Redesigning a minibinder for a bacterial metallo-beta-lactamase domain protein

The target was a bacterial protein containing a metallo-beta-lactamase domain. Its site consisted mostly of loops, in which aromatic residues, prolines and glycines lay among scattered charged side chains.

Target sequence: MMAMVNDNTVFIDRLTLGPYETNAYIVVCLKTNESLVVDAPAKASDIITSLCGTKPKYILLTHDHYDHTGVLVSLRSRLKVPLAAHLLDSTMIKTPPEISLKDGDSLLLGHLEIQVLHTPGHTPGSLCFRIGQYLFAGDTIFPGGPGRTETPEDFQQILKSITEKIFQLPDDTIIFPGHGDSTSVKKAKEEYALFVSRPHDSVIYGDVTWLSY

Starting binder, 64 residues: MASNYIYGGSPALARALIKPIKKYGGDEARTVEDFAALSNEQQDALRRRVQERMLADEDAFEAD

Backbone model:
Amino acid sequence: MMAMVNDNTVFIDRLTLGPYETNAYIVVCLKTNESLVVDAPAKASDIITSLCGTKPKYILLTHDHYDHTGVLVSLRSRLKVPLAAHLLDSTMIKTPPEISLKDGDSLLLGHLEIQVLHTPGHTPGSLCFRIGQYLFAGDTIFPGGPGRTETPEDFQQILKSITEKIFQLPDDTIIFPGHGDSTSVKKAKEEYALFVSRPHDSVIYGDVTWLSY
Amino acid sequence: MASNYIYGGSPALARALIKPIKKYGGDEARTVEDFAALSNEQQDALRRRVQERMLADEDAFEAD
């Protein structure tokens, strides 16, 4: 079995694609065979092959950076399902999303509820998608710290998004990031506690680690 | 000490970043360590150059 998750209700697989090794996620409701993909980084044919035999319903976009949207135009044209995204991240999306998402919105994938969290900081329209005990976090949080920010104000914003929304989820929530390996809310809280236990310059931003190095 | 950390807690992203930098970024950084030693401004300029060149490469997102 090659899937990251395959239980009685949900199938989740990760495809690591494109020049930045960006994760796309295939999610299937096993009760209805309805499916979605999270992000569209590269290799549209591989993504479509991964959806073969399912009933695709959505393309979900975590944020509009080019390494997450590399084949979005092709994928929308070939799958002909709605793109769901935040309007604040629509400048790199030439055709607007059919579904405009906001904090607290929900969608259905068969019997699965998709809960939407607006988590700005990495981009203004960054979204996380929660399905049960799984969170598709894009580039908001990784093992070891938050995603890259462009200003000190954005760094404070991403910390607020993480602490006020992601850390409010159960500790055993599994986090599927836009790059690299999974983590959990519990582990992220432990790493954050280490980070805040040390003094920091009030103007830090960029690629900030929560770990001591 | 400088307040701008490079990444240290995301090794997969660090490794993934160096491949596009080698292909599109000229010779400013050939390893993760080279990139990490650049200032934030140098890193940003390099990321922008890589993005411009990658978006101009019609095969970048469909090539095997």

All structures and outcomes described here came from computation, and none was measured in an experiment.

In the starting model, the binder's first helix lay against target P19, Y20, E21, F142 and H179. Its third helix reached target Y66, R148 and D207, and F61 in its C-terminal loop lay beside target A42 and Y66. Mutations are given in binder numbering, and each trial was built on and compared with the baseline, the best design up to that point.

Trial 1. Y7R, L13I and L55I together reduced predicted binding. In the baseline, binder Y7 had rested against target D207, L13 against target F142 and H179, and L55 against target Y66. The variant could not be placed on the target with confidence, so its contacts offered no explanation, and the mutations were dropped.

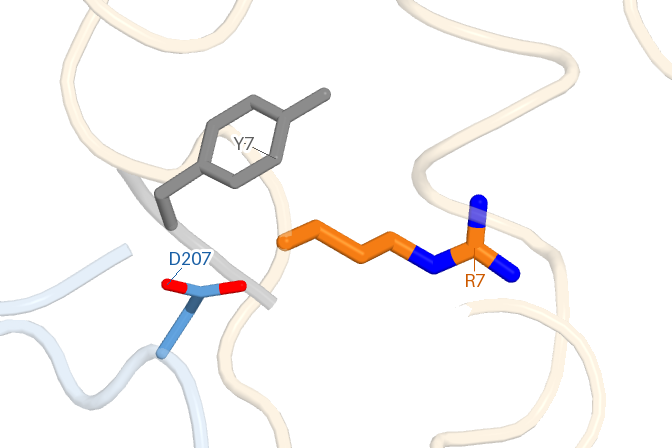
Y7R near target D207, with the variant superposed on the earlier pose, the old side chain in gray, the new one in orange and the target residue in blue. In every panel, a dashed line is a polar contact in that particular model; some don't hold up in repeat predictions, and the text doesn't count them.

Trial 2. Y5F, S10L and Q43R gave a better predicted binder, which became the baseline. Binder Q43, in the third helix, had only grazed target D207, whereas arginine formed a salt bridge with it. Loop residues 5 and 10 lost their marginal contacts. The pose shifted, bringing binder P11 against target D207, V208 and T209 and parting binder A16 from target Y20. The new charge pair was a plausible source of the gain, although it was not tested alone.

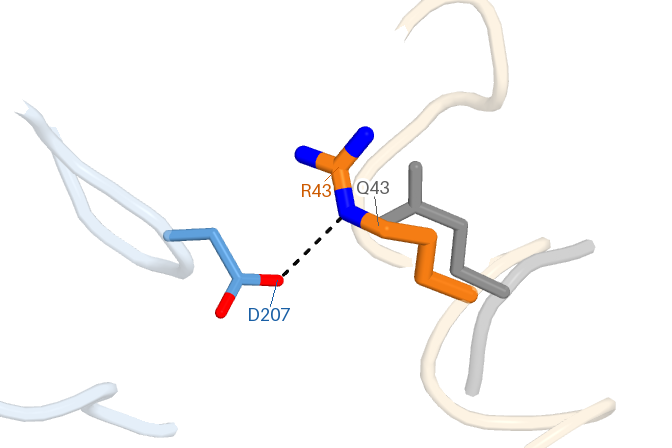
Q43R beside target D207.

Trial 3. Y7I was predicted to be deleterious and was not kept. By now this loop tyrosine had no consistent contact with the target, while isoleucine reached target Y213. The added contact did not explain the loss; the tyrosine may have helped to shape the binder's own loop.

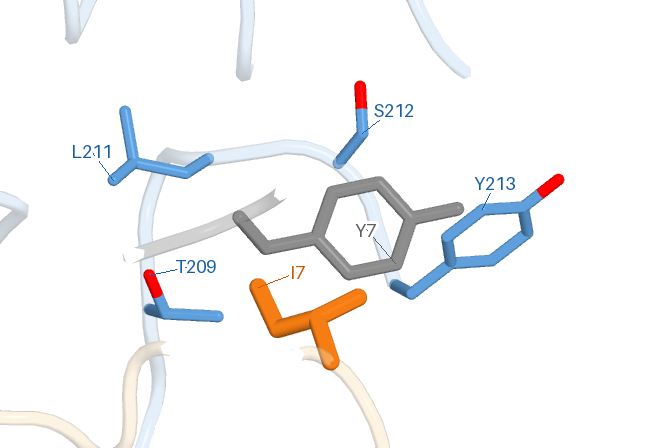
Y7I with target T209, L211, S212 and Y213, the old binder superposed on the new pose.

Trial 4. With G9A and A63D, predicted binding was improved, and both were carried forward. Binder G9 had made no lasting contact, but alanine met target Y213. In the C-terminal loop, binder A63 had just brushed target V71; aspartate lay against it and hydrogen-bonded to target S74, as suits a short carboxylate near a hydroxyl. Either mutation could have contributed.

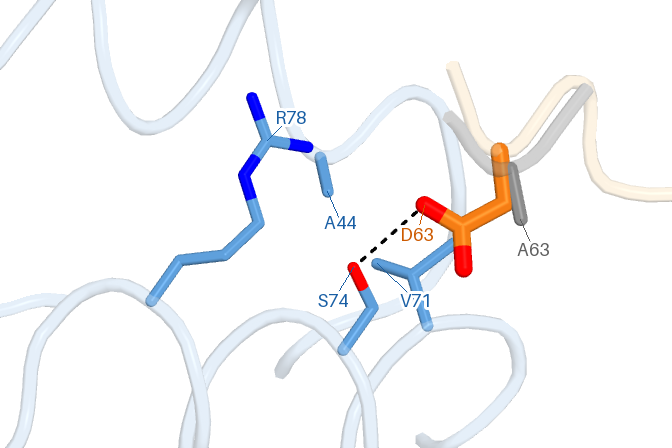
A63D among target A44, V71, S74 and R78.

Trial 5. P20K with E62Y made predicted binding much weaker, so the baseline stood. In the first helix, lysine lay against target P19 and Y20 as proline had. Binder E62, however, had formed a salt bridge with target K43, which the uncharged tyrosine scarcely reached. The pose also moved, and binder P11 left target D207, V208 and T209. Losing the charge pair was a likely cost, but it could not be separated from the effect of the lysine.

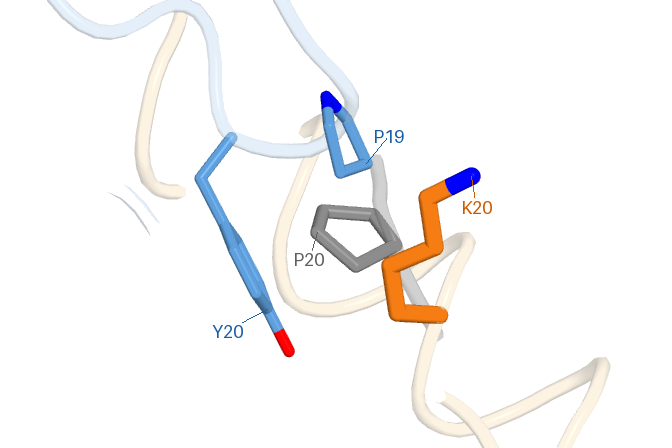
P20K against target P19 and Y20.

Trial 6. The combination of L13I, A16T and R47H was predicted to be highly damaging and was discarded. Binder L13 had nestled among target D139, F142, G147, R148 and H179, but isoleucine kept only F142. Threonine at 16 made glancing contacts where alanine had sat against target H179. Histidine at 47 hydrogen-bonded to target R148 but lost the arginine's salt bridge with target D207, and the pose shifted. Poor accommodation of beta-branched residues in the first helix and the missing charge may both have mattered.

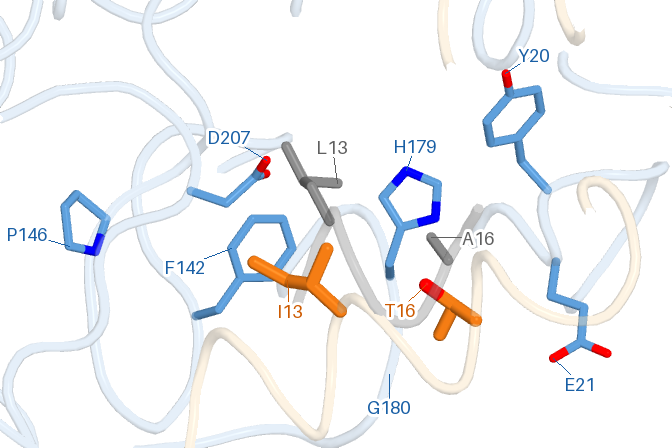
L13I and A16T with target Y20, E21, F142, P146, H179, G180 and D207.

Trial 7. F61S alone greatly reduced predicted binding and was rejected. The binder's phenylalanine had fitted among target P19, A42, Y66 and G70, with its backbone hydrogen-bonded to that of target K43. Serine held none of these contacts, and binder Q51 also came away from target Y66, although binder D64 reached target S45. The ring apparently anchored the C-terminal loop in a largely nonpolar patch that a small polar side chain could not fill.

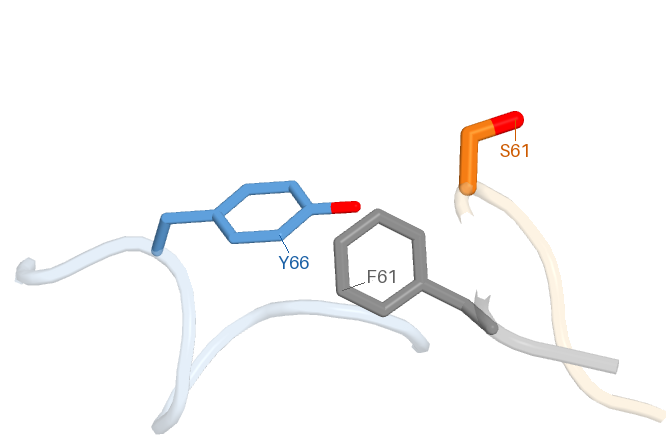
F61S near target Y66, with the old binder superposed on the new pose.

Trial 8. P11K and E62P produced a far poorer predicted binder, and neither was retained. Lysine gave up the contacts of binder P11 with target D207, V208 and T209. Proline at 62 had a backbone hydrogen bond to target K43 but could not replace the glutamate's salt bridge. In the shifted pose, binder L13 also lost target D139 and G147. As in trial 5, removal of the acid accompanied a large loss without being isolated as its cause.

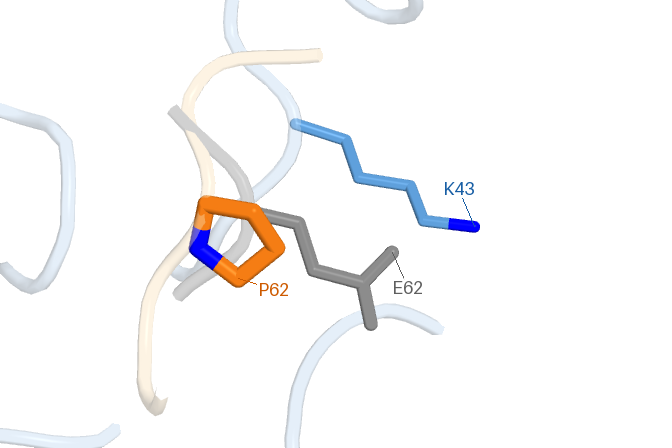
E62P beside target K43.

Trial 9. Predicted binding was much weaker with P11R and L17H, leaving the baseline in place. Like lysine, arginine at 11 found no stable partner, despite the acidic target D207 that proline had touched. Histidine at 17 stayed against target Y20, as leucine had, while binder A12 and L13 both lost target F142. Proline may have helped to set the start of the first helix, though the more polar residue at 17 could also have been responsible.

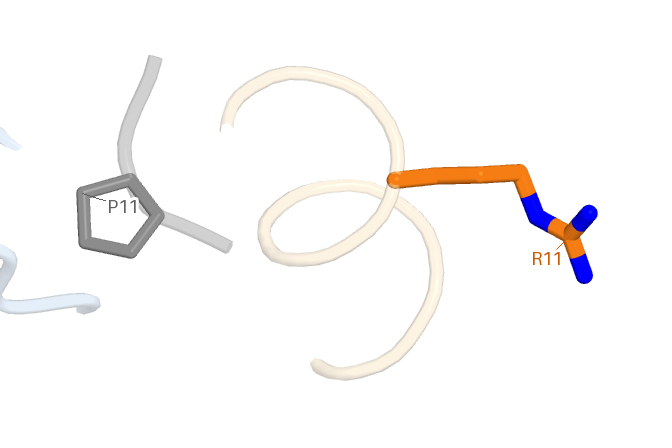
P11R, with the old binder superposed on the new pose and no target residue near enough to draw.

Trial 10. L13S was predicted to be deleterious and was set aside. Serine stayed near target R148 and gained a hydrogen bond to target D207, but abandoned the leucine's contacts with target D139, F142, G147 and H179. The new polar bond apparently did not make up for the lost packing. With the isoleucine variants, this suggested that both the bulk and the shape of leucine mattered.

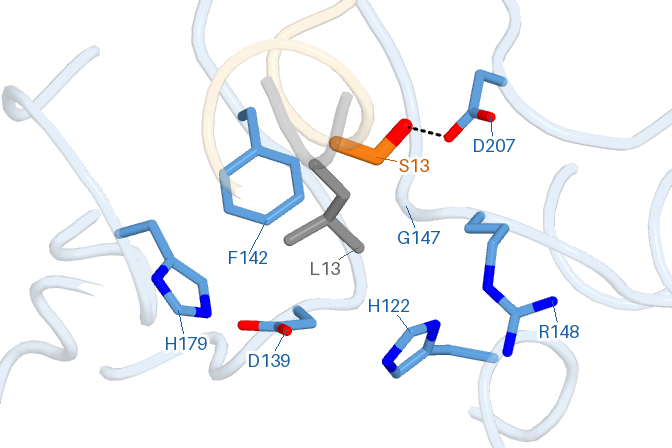
L13S among target H122, D139, F142, G147, R148, H179 and D207.

Trial 11. D63E reduced predicted binding, so the aspartate stayed. Glutamate lost both the contact with target V71 and the hydrogen bond to target S74, and merely skimmed target K43. Because the charge was the same, the extra methylene probably put the carboxylate out of register.

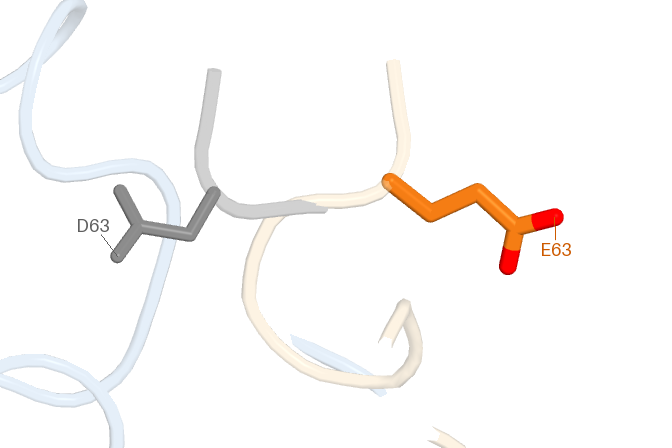
D63E, with the old binder superposed on the new pose and no target residue within drawing range.

Trial 12. P20N was predicted to be advantageous and entered the baseline. Asparagine kept the proline's contacts with target P19 and Y20 and added a hydrogen bond to the P19 backbone, which proline had no donor to make. The pose shifted: binder P11 left target D207, V208 and T209, while binder I6 met target G145 and formed a backbone hydrogen bond with D207. The gain may have come from the amide, the rearrangement or both, and it showed that the P11 contacts were dispensable in this pose.

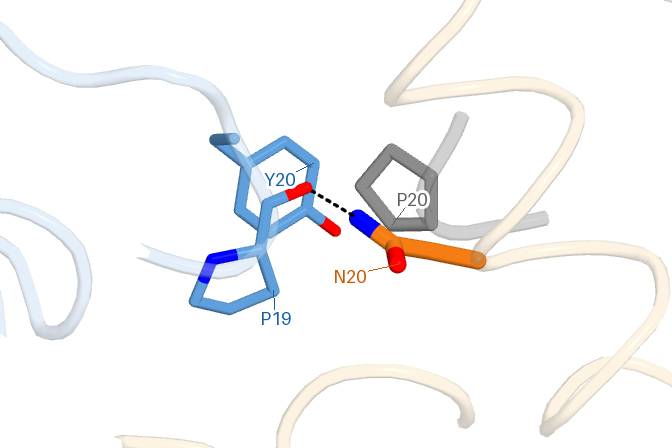
P20N against target P19 and Y20.

Trial 13. N20Y was predicted to be strongly deleterious and was not adopted. The binder's new tyrosine touched target P19 but lost the backbone hydrogen bond and the contact with target Y20. As the pose moved, binder I6 left target G145 and T209, and binder D64 lost a hydrogen bond to target S45. The ring was probably too bulky to sit where the small amide had.

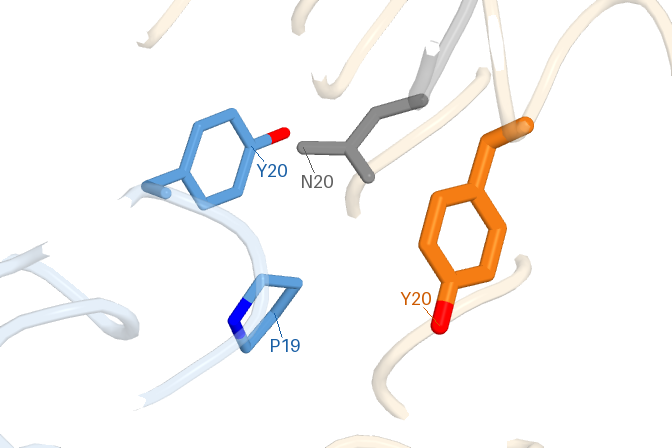
Binder N20Y beside target P19 and Y20.

Trial 14. N20A, F35L and Q51S together gave a much poorer predicted binder and were dropped. Alanine retained target Y20 but lost P19 and the hydrogen bond. Binder F35, in the second helix, had been at the fringe of target D207, and leucine made no reliable contact. Serine at 51 still touched target Y66, as glutamine had. Binder I6 lost target G145 and D207, while binder K19 gained a salt bridge with target E21. The result fitted a role for the asparagine, although F35L might also have disturbed the binder's fold.

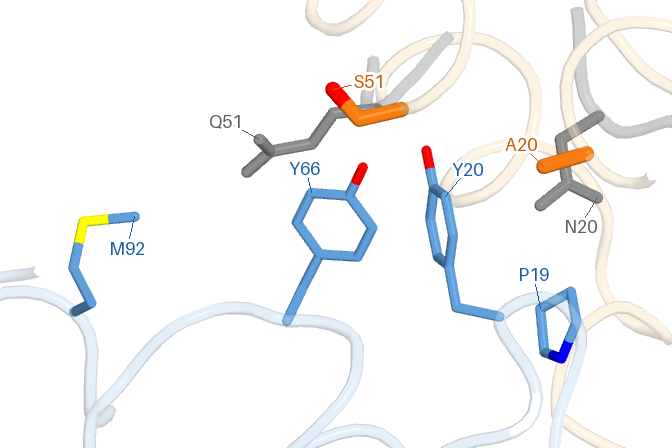
N20A and Q51S with target P19, Y20, Y66 and M92.

Trial 15. Predicted binding was weaker with A9W and R47W, and neither was kept. Tryptophan at 9 lay against target T209 and L211, where alanine had made only faint contacts. Tryptophan at 47 met target Y20 and R148, removing the arginine's like-charge approach to R148 but also its salt bridge with target D207. Binder I6 lost its backbone bond to D207 as well. The added aromatic surface seemingly did not repay these polar losses.

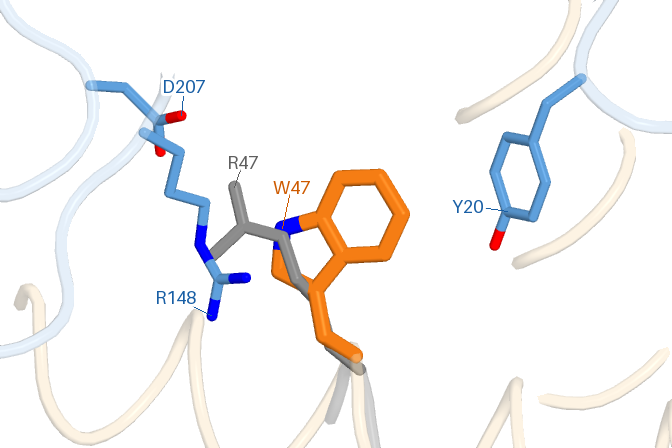
R47W with target Y20, R148 and D207.

The best design was the one from trial 12, carrying Y5F, G9A, S10L, P20N, Q43R and A63D. It had a confidently modelled interface and was a far better predicted binder than the start.

Final binder: MASNFIYGALPALARALIKNIKKYGGDEARTVEDFAALSNEQRDALRRRVQERMLADEDAFEDD

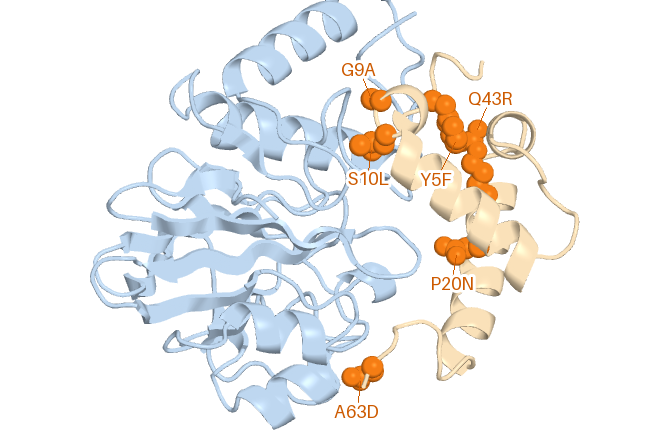
The final complex, with the target in pale blue, the binder in pale orange and side chains that differ from the start as orange spheres.

For this target, the predictions favored an aromatic anchor at binder 61 against target P19, A42, Y66 and G70, and leucine at 13, which ended beside target Y20 and H179. They favored a small hydrogen-bond donor at 20 for the backbone of target P19, and a short acid at 63 for target S74. These positions were each tested singly. Less direct evidence supported arginines at 43 and 47 facing target D207, glutamate at 62 facing target K43, and proline at 11. In the final model, binder I6 also paired with the backbone of target D207, and binder Q51, M54 and L55 covered target Y66. The predictions argued against serine at 13 or 61, a bulky ring at 20, a longer acid at 63, isoleucine at 7, and giving up the salt bridges for extra nonpolar contact.